Mutating an antibody against a group II intron maturase

The target is the group II intron reverse transcriptase/maturase of Clostridioides difficile.

Target sequence, possibly a single domain: MSIPFKDKIEKFLFSNGIVKQRSDNGKLEPIHRPQLLNRTDLEIVTIYNAELRGICNYYGLASNFNKLIYFNYLMEYSCLKTLAGKHRSKVSKIRAMYKDGTG

Starting antibody Fv, with heavy (HC) and light (LC) chains each numbered sequentially: VH: QVQLVESGPALVKPTQTLTLTCSFSGFSLDYPFYGVSWIRQPPGKALEWLALIEQFDDKDYSSSLKTRLTISKDTSKSQVVLTMTNMDPVDTATYYCARADWPSPRSDGYAQLWGRGTLVTVSS VL: QPVLTQPPSASGTPGQRVTISCSGSSSSIRYNDASWYQQVPGTAPKLLIYGKNSRPSGVPDRFSGSKSATSASLAISGLQSEDEADYYCAAWDYSDDVQYVFGGGTKLTVL

Backbone model:
């Protein structure tokens, strides 16, 4: 019995500062990445998209579909939090800026 | 089976604080796709959005009511709680909780599934 | 305070196409993904249209939405007697206080 998707994905998420573990339930919470705050909005989005494409290409097996959806969601949410941190704003306001690529 | 149920019905006196609990089953706020929203409807009148909480505790409130509203969640109990202070007879309405869905973090959320509603009456 | 305006009523005969408009008081309202809800009297609202023009399972394709920069509309083709209900548009307002805004509602009568 193995969960190689979970182990490798979580290692990537933690090592890149994308998530933290919540103290109240042990679940993953997406966080902003301080090392990206000095980048342009386009660079930040490009970095997240490249990382997501790399993981999706490696783990695109049907048996991992639900976990891949969850990973993608955590990545995108972390991107919104990073942009919110850069702009001293909140996720819901960033959502309007980047929903359709109209910034 | 996905279900949301509002506490109540309630009878509240003017100036008192209303506390409503939304108990849900068949989904979890442990996954990031969902949130819970509160909407009210005075008798014979339009729907009015009140507040929302997402899985990671991001919150938004109606601009006109934000000083009176607090929304919170208890994930272990599958509950979301709305508190509304200084109730007035004009606040008499049916209060709904609804599951809000975000298929992706960048999409606009929408109220996919609604509870049956609970009547809150504010009178002396 | 943002406002979404709908006609208070609309009517049609069975088989006809009816359109319900929704427009706002403020440029901070985003119509691209406006949602539509149906409410049969005495019941909770039900989602009809979300996203660009998506329908939940069980909503027939004779319900459709369209959007412009300043408005949204719901179209009901092949009108049926069970379509008699209240209809609400809703959209996000992205001003200083992000909030979801419902329109005033439209009572649809099938003649």
């Amino acid at each position: 019995m193995s969960i190689p998707f979970k182990d490798k994905i979580e290692k990537f998420l933690f090592s890149n500062g994308i998530v933290k573990q919540r103290s109240d339930n042990g679940k993953l919470e997406p966080i902003h990445r301080p090392q990206l705050l000095n980048r342009t909005d386009l660079e930040i989005v490009t970095i997240y998209n490249a990382e997501l494409r790399g993981i999706c290409n490696y783990y695109g097996l049907a048996s991992n579909f639900n976990k891949l959806i969850y990973f993608n969601y955590l990545m995108e949410y972390s991107c919104l939090k990073t942009l919110a941190g850069k702009h001293r704003s909140k996720v819901s306001k960033i959502r309007a800026m980047y929903k359709d690529g109209t910034g | 089976q996905v279900q949301l149920v509002e506490s109540g019905p309630a009878l509240v006196k003017p100036t008192q604080t209303l506390t409503l609990t939304c108990s849900f089953s068949g989904f979890s706020l442990d996954y990031p796709f969902y949130g819970v929203s509160w909407i009210r409807q005075p008798p014979g009148k339009a729907l009015e959005w009140l507040a929302l909480i997402e899985q990671f505790d991001d919150k938004d409130y109606s601009s006109s009511l934000k000083t009176r509203l607090t929304i919170s969640k208890d994930t272990s109990k599958s509950q979301v709680v709305l508190t509304m202070t200084n109730m007035d007879p004009v606040d008499t309405a049916t209060y709904y909780c609804a599951r809000a869905d975000w298929p992706s973090p960048r999409s606009d959320g929408y109220a996919q599934l609604w509870g049956r509603g609970t009547l809150v009456t504010v009178s002396s | 305070q943002p406002v979404l305006t709908q006609p208070p009523s609309a009517s049609g005969t069975p088989g006809q196409r009816v359109t319900i408009s929704c427009s706002g008081s403020s440029s901070s309202i985003r119509y691209n993904d406006a949602s539509w809800y149906q409410q049969v009297p005495g019941t909770a609202p039900k989602l009809l249209i979300y996203g660009k023009n998506s329908r939940p399972s069980g909503v027939p394709d004779r319900f459709s939405g369209s959007k412009s920069a300043t408005s949204a509309s719901l179209a009901i083709s092949g009108l049926q007697s069970e379509d008699e209900a209240d209809y609400y548009c809703a959209a996000w307002d992205y001003s200083d206080d992000v909030q979801y805004v419902f329109g005033g509602g439209t009572k649809l009568t099938v003649l």

Every structure and binding outcome here comes from computation, and none from measurement.

What comes of D to W at HC position 108 in CDR-H3, with S to Y at LC position 95 in CDR-L3? The pair is predicted to be tolerated, and the starting design remains the parent, the best so far. Tryptophan trades a salt bridge with target K99 for contact with target S92, R95, A96 and K99, apparently an even exchange. LC position 95 makes no lasting contact either way.

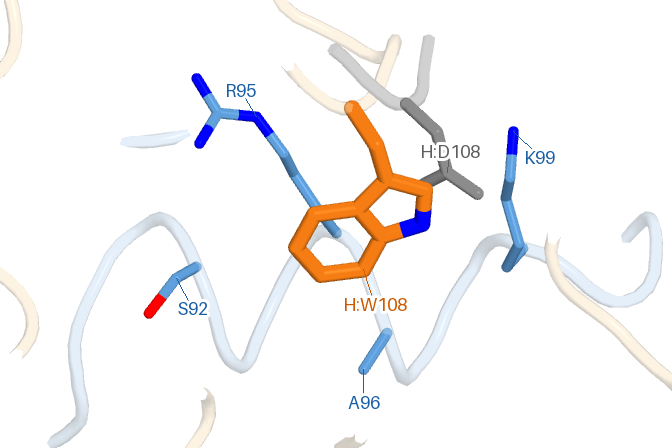
D to W at HC position 108, with the old side chain gray, the new one orange and target S92, R95, A96 and K99 blue. Each close-up shows one of several predicted models, with close polar atoms joined by dashes; the description keeps to bonds found in a majority of the models.

How about S to M at HC position 104 in CDR-H3, with S to Q at LC position 95? This trial is predicted to be tolerated, without gain, so the parent stays. Methionine only grazes target Y73 and E76, as serine does, and glutamine finds no steady partner.

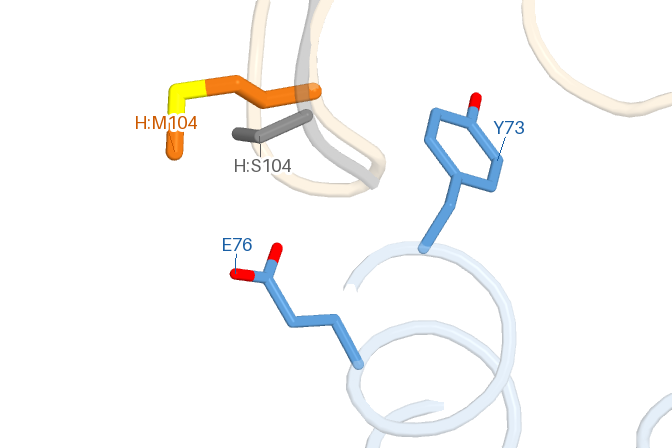
S to M at HC position 104, beside target Y73 and E76.

What follows from D to L at HC position 58 in CDR-H2 and R to F at HC position 106 in CDR-H3? They are predicted to be damaging and are dropped. Leucine rests against target Y77 and V91 but cannot keep aspartate's hydrogen bond to that tyrosine. Phenylalanine replaces a loosely engaged arginine and settles against target E76, L80, L83, Y98 and T102. The added packing may not repay the loss of polar groups.

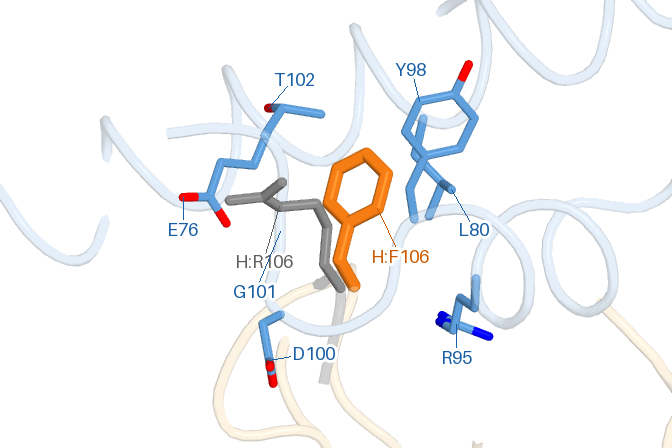
R to F at HC position 106, among target E76, L80, Y98 and T102.

How does CDR-H3 take P to I at HC position 103 and S to W at HC position 104? The combination is predicted to be severely damaging. Both original residues skim target Y73, but the variant has no reliable binding pose, so contacts cannot explain the result.

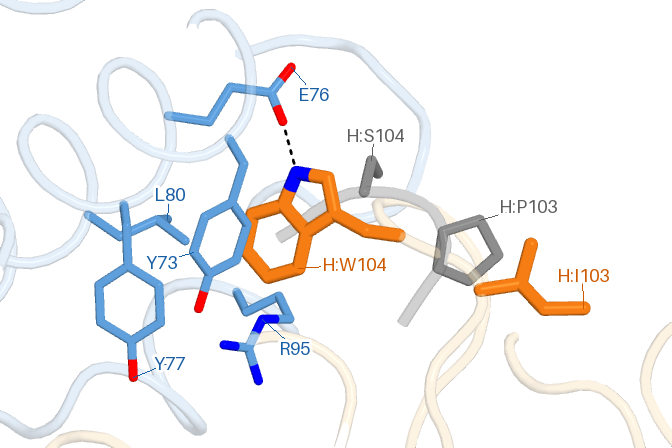
P to I at HC position 103 and S to W at HC position 104, near target Y73, E76 and Y77.

What about P to R at HC position 103, with D to E at LC position 96 in CDR-L3? This too is predicted to be severely damaging. LC D96 only brushes target K93 in the parent, and the variant cannot be placed with confidence.

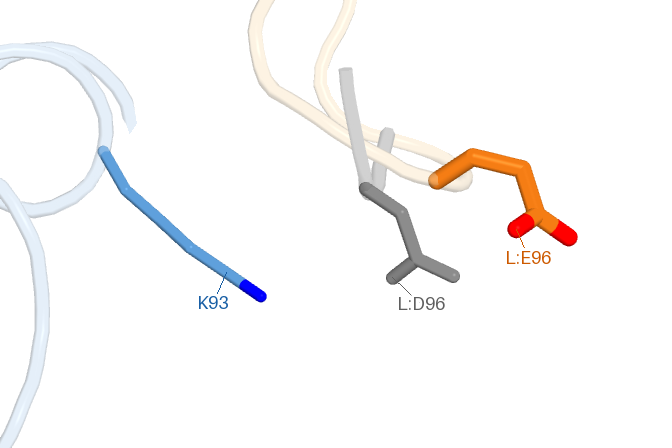
D to E at LC position 96, beside target K93.

And P to F at HC position 103, with S to R at HC position 104? Again the change is predicted to be highly damaging, and the pose is uncertain. All three discarded variants lacking HC P103 behave alike, which suggests that its rigid ring shapes the loop, although it is never mutated alone.

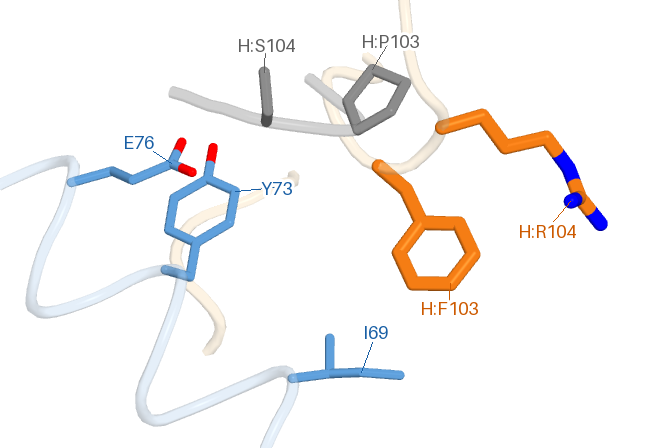
P to F at HC position 103 and S to R at HC position 104, overlaid on the parent's pose near target I69, Y73 and E76.

What happens with P to G at HC position 32 in CDR-H1 and E to I at HC position 54 in CDR-H2? The mutations are predicted to be severely damaging, and the parent stands. Glycine gives up proline's packing against target Y70 and Y73. Isoleucine, being nonpolar, can supply neither glutamate's hydrogen bond to target Y77 nor its salt bridge with target R95.

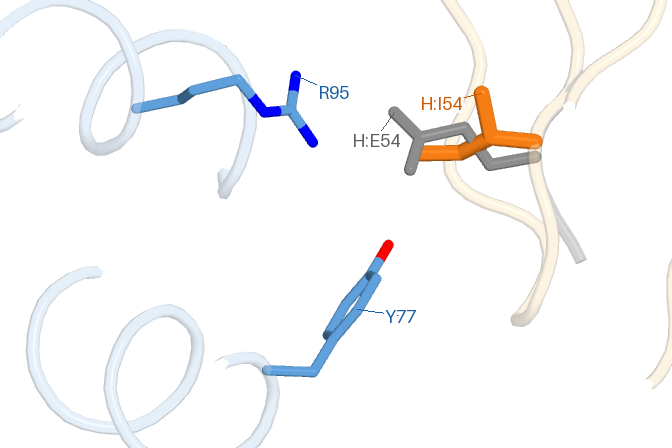
E to I at HC position 54, with target Y77 and R95.

How do F to L at HC position 33 in CDR-H1 and D to G at LC position 96 fare? Together they are predicted to be advantageous, and both enter the new parent. Phenylalanine lies against target Y73, whereas the smaller leucine meets target Y77. That may make room for HC Y31 and HC Q55, which now engage target Y73 by packing and a hydrogen bond, respectively. HC F56 also reaches target K81, while LC position 96 stays marginal. The gain comes despite lost bonds from HC D57 to target R22 and HC D58 to target Y77.

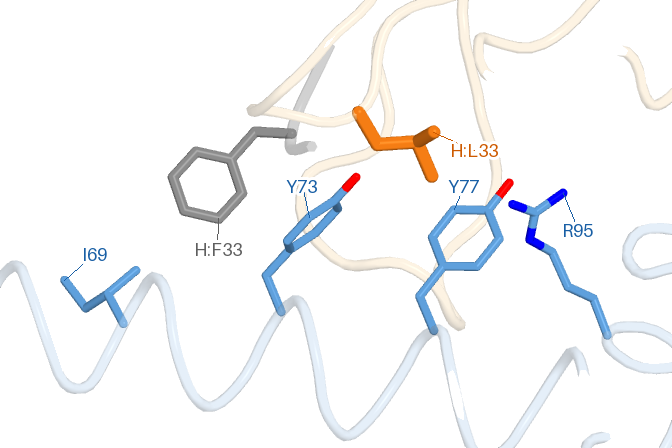
F to L at HC position 33, among target I69, Y73, Y77 and R95.

What comes of R to G at HC position 106 and G to P at HC position 109, both in CDR-H3? The pair is predicted to be damaging and is set aside. In this parent, arginine forms a salt bridge with target E76 and lies against target L80 and Y98; glycine offers a backbone hydrogen bond to that glutamate instead. HC position 109 has no steady contact before or after, so any effect of proline is probably on loop shape.

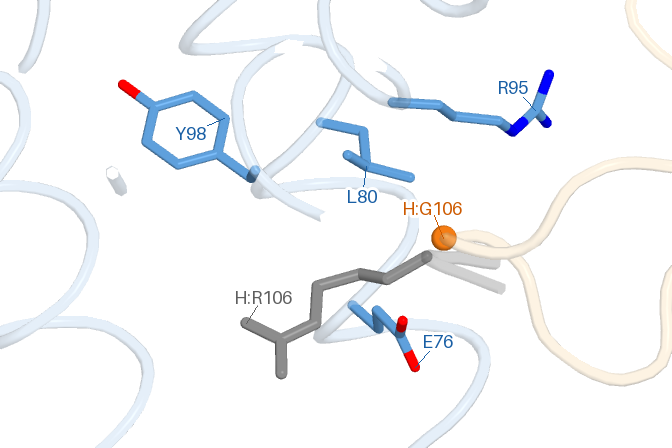
R to G at HC position 106, with target E76, L80, R95 and Y98.

How about Y to P at HC position 31 in CDR-H1, with D to T at HC position 58? This trial is predicted to be damaging. Proline retains tyrosine's contacts with target Y70 and Y73, and HC position 58 stays peripheral. HC F56 loses target K81, but the contacts otherwise explain little.

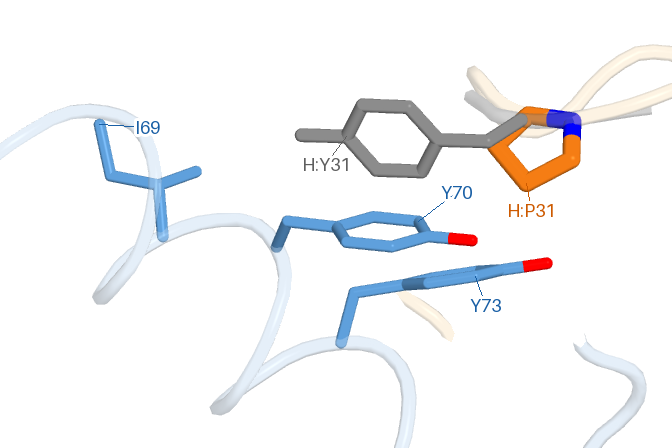
Y to P at HC position 31, beside target I69, Y70 and Y73.

What follows from Y to T at HC position 31 and D to G at HC position 60 in CDR-H2? They are predicted to be severely damaging. Threonine lets go of target Y70 and Y73, and glycine forfeits aspartate's salt bridge with target K90 and hydrogen bond to target S92. The bridge from HC D30 to target K27 also disappears.

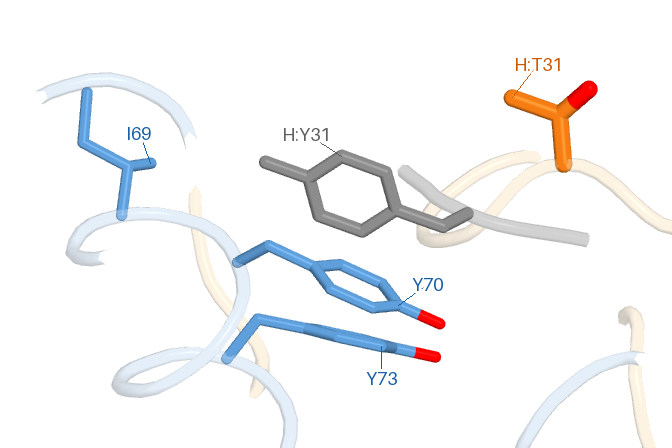
Y to T at HC position 31, beside target I69, Y70 and Y73.

How does CDR-L3 take Y to W at LC position 94 and V to A at LC position 98? The change is predicted to be damaging. Tryptophan keeps target A96 and adds target M97, and alanine still meets target S92 and K93. The cost may lie farther away, where HC D30 and HC Y31 lose their partners.

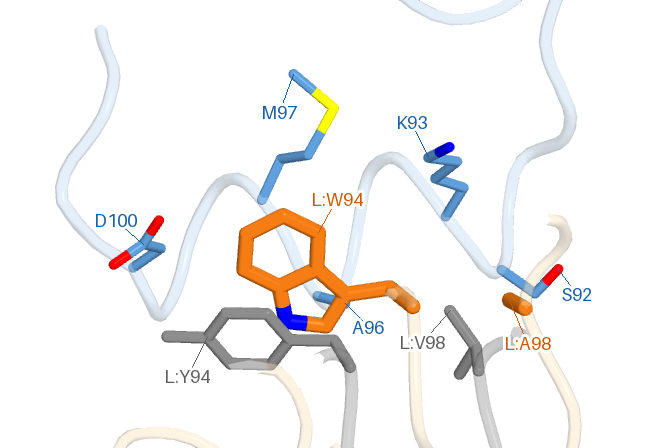
Y to W at LC position 94 and V to A at LC position 98, with target S92, K93, A96 and M97.

What about Y to E at HC position 31 and L to G at HC position 33? These are predicted to be tolerated, leaving the parent unchanged. Their packing against target Y70, Y73 and Y77 goes, but CDR-H1 seems to compensate: glycine's backbone bonds to target Y73, HC P32 meets target Y70, and HC D30 switches from target K27 to target R22.

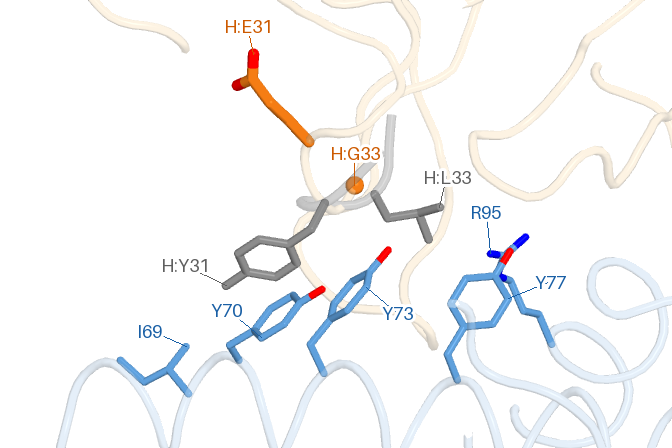
Y to E at HC position 31 and L to G at HC position 33, near target Y70, Y73 and Y77.

And L to E at HC position 33, with D to S at HC position 60? The combination is predicted to be highly damaging. HC position 33 shifts from target Y77 to target Y73, and the short, neutral serine only grazes target K90 and S92. Both trials removing HC D60 suffer greatly, which points to its carboxylate, though neither isolates it.

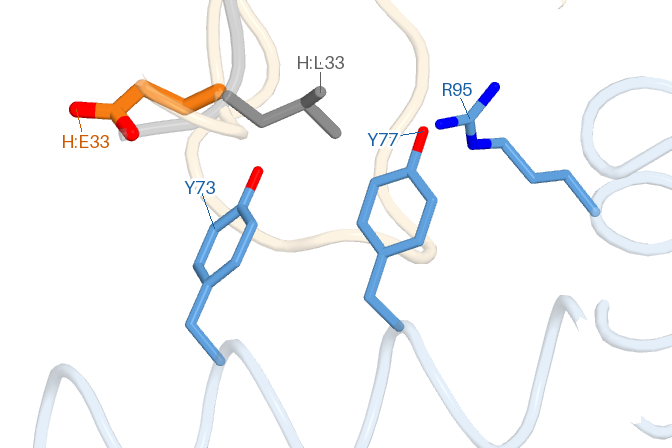
L to E at HC position 33, with target Y73, Y77 and R95.

What happens with R to G at HC position 106 and Y to S at LC position 31 in CDR-L1? This pair is predicted to be advantageous, and both mutations join the parent. Glycine again swaps arginine's salt bridge and packing for a backbone hydrogen bond to target E76. Serine sheds tyrosine's faint contact with target K99 and D100, and LC R30 comes near the like-charged target K99. Since the same glycine fares worse alongside HC P109, that proline may be harmful, this serine helpful, or both.

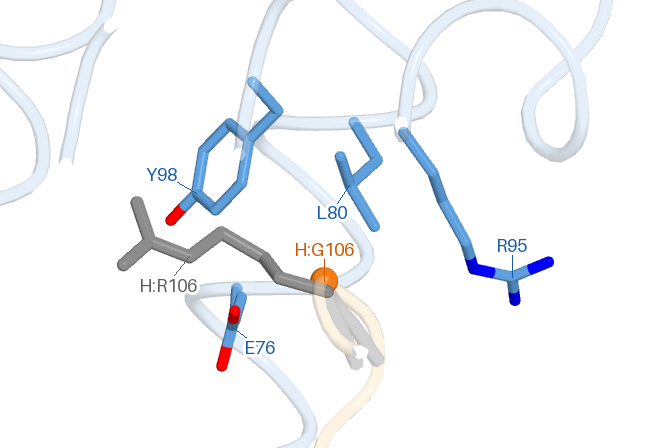
R to G at HC position 106, among target E76, L80, R95 and Y98.

How do P to L at HC position 105 in CDR-H3 and G to V at LC position 96 fare? They are predicted to be damaging and are not kept. Leucine preserves proline's contacts and adds target L80, but HC Y31 and HC L33 lose their packing. Valine lacks the backbone hydrogen bond that LC G96 now makes to target K93, perhaps because it is less flexible.

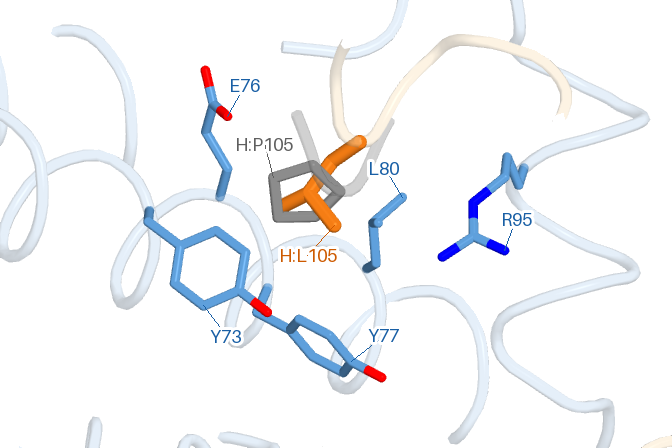
P to L at HC position 105, with target Y73, E76, Y77, L80 and R95.

What comes of S to W at HC position 107 in CDR-H3 and V to E at LC position 98? The trial is predicted to be severely damaging. A bulky ring replaces a serine that skims target R95, and a charge replaces the valine lying against target S92 and K93. Without a dependable pose, the cause stays open.

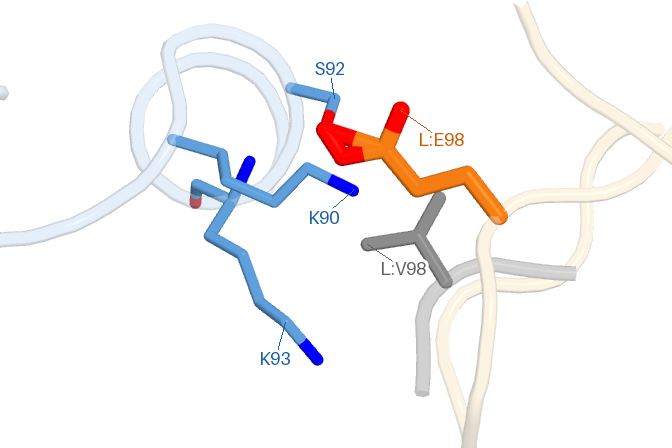
V to E at LC position 98, near target K90, S92 and K93.

The best design overall carries HC L33, HC G106, LC S31 and LC G96. It has a confidently modelled interface and is predicted to be far better than the start.

Its sequence: VH: QVQLVESGPALVKPTQTLTLTCSFSGFSLDYPLYGVSWIRQPPGKALEWLALIEQFDDKDYSSSLKTRLTISKDTSKSQVVLTMTNMDPVDTATYYCARADWPSPGSDGYAQLWGRGTLVTVSS VL: QPVLTQPPSASGTPGQRVTISCSGSSSSIRSNDASWYQQVPGTAPKLLIYGKNSRPSGVPDRFSGSKSATSASLAISGLQSEDEADYYCAAWDYSGDVQYVFGGGTKLTVL

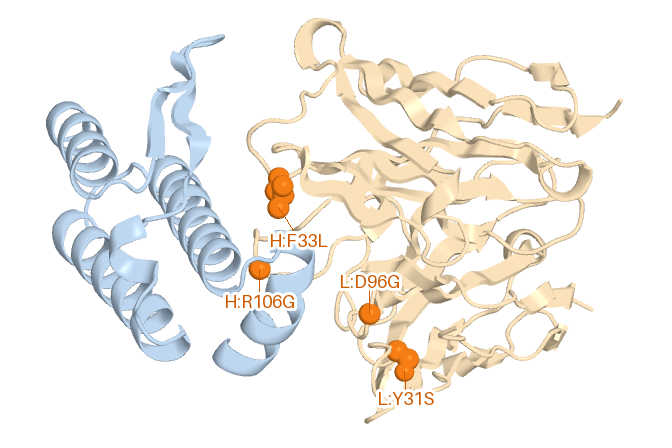
The whole final complex, with the target pale blue, the antibody pale orange and side chains that differ from the start as orange spheres.

What does this target want from a binder? The predictions favor acidic side chains facing its basic ones, above all HC E54 at target R95 and HC D60 at target K90. They favor ring-shaped or nonpolar residues against the helix bearing target Y70, Y73 and Y77, supplied by HC Y31, L33, F56 and P105, though CDR-H1 has a workable alternative. Around target S92, K93 and A96, they favor keeping LC Y94 and V98. Glycines at HC position 106 and LC position 96 bond through their backbones, though each arrives with a partner mutation.

The predictions disfavor combinations that remove either key acid, replace HC P103 or put proline at HC position 109. Adding bulk to gain contact brings no predicted advantage in any pairing tried.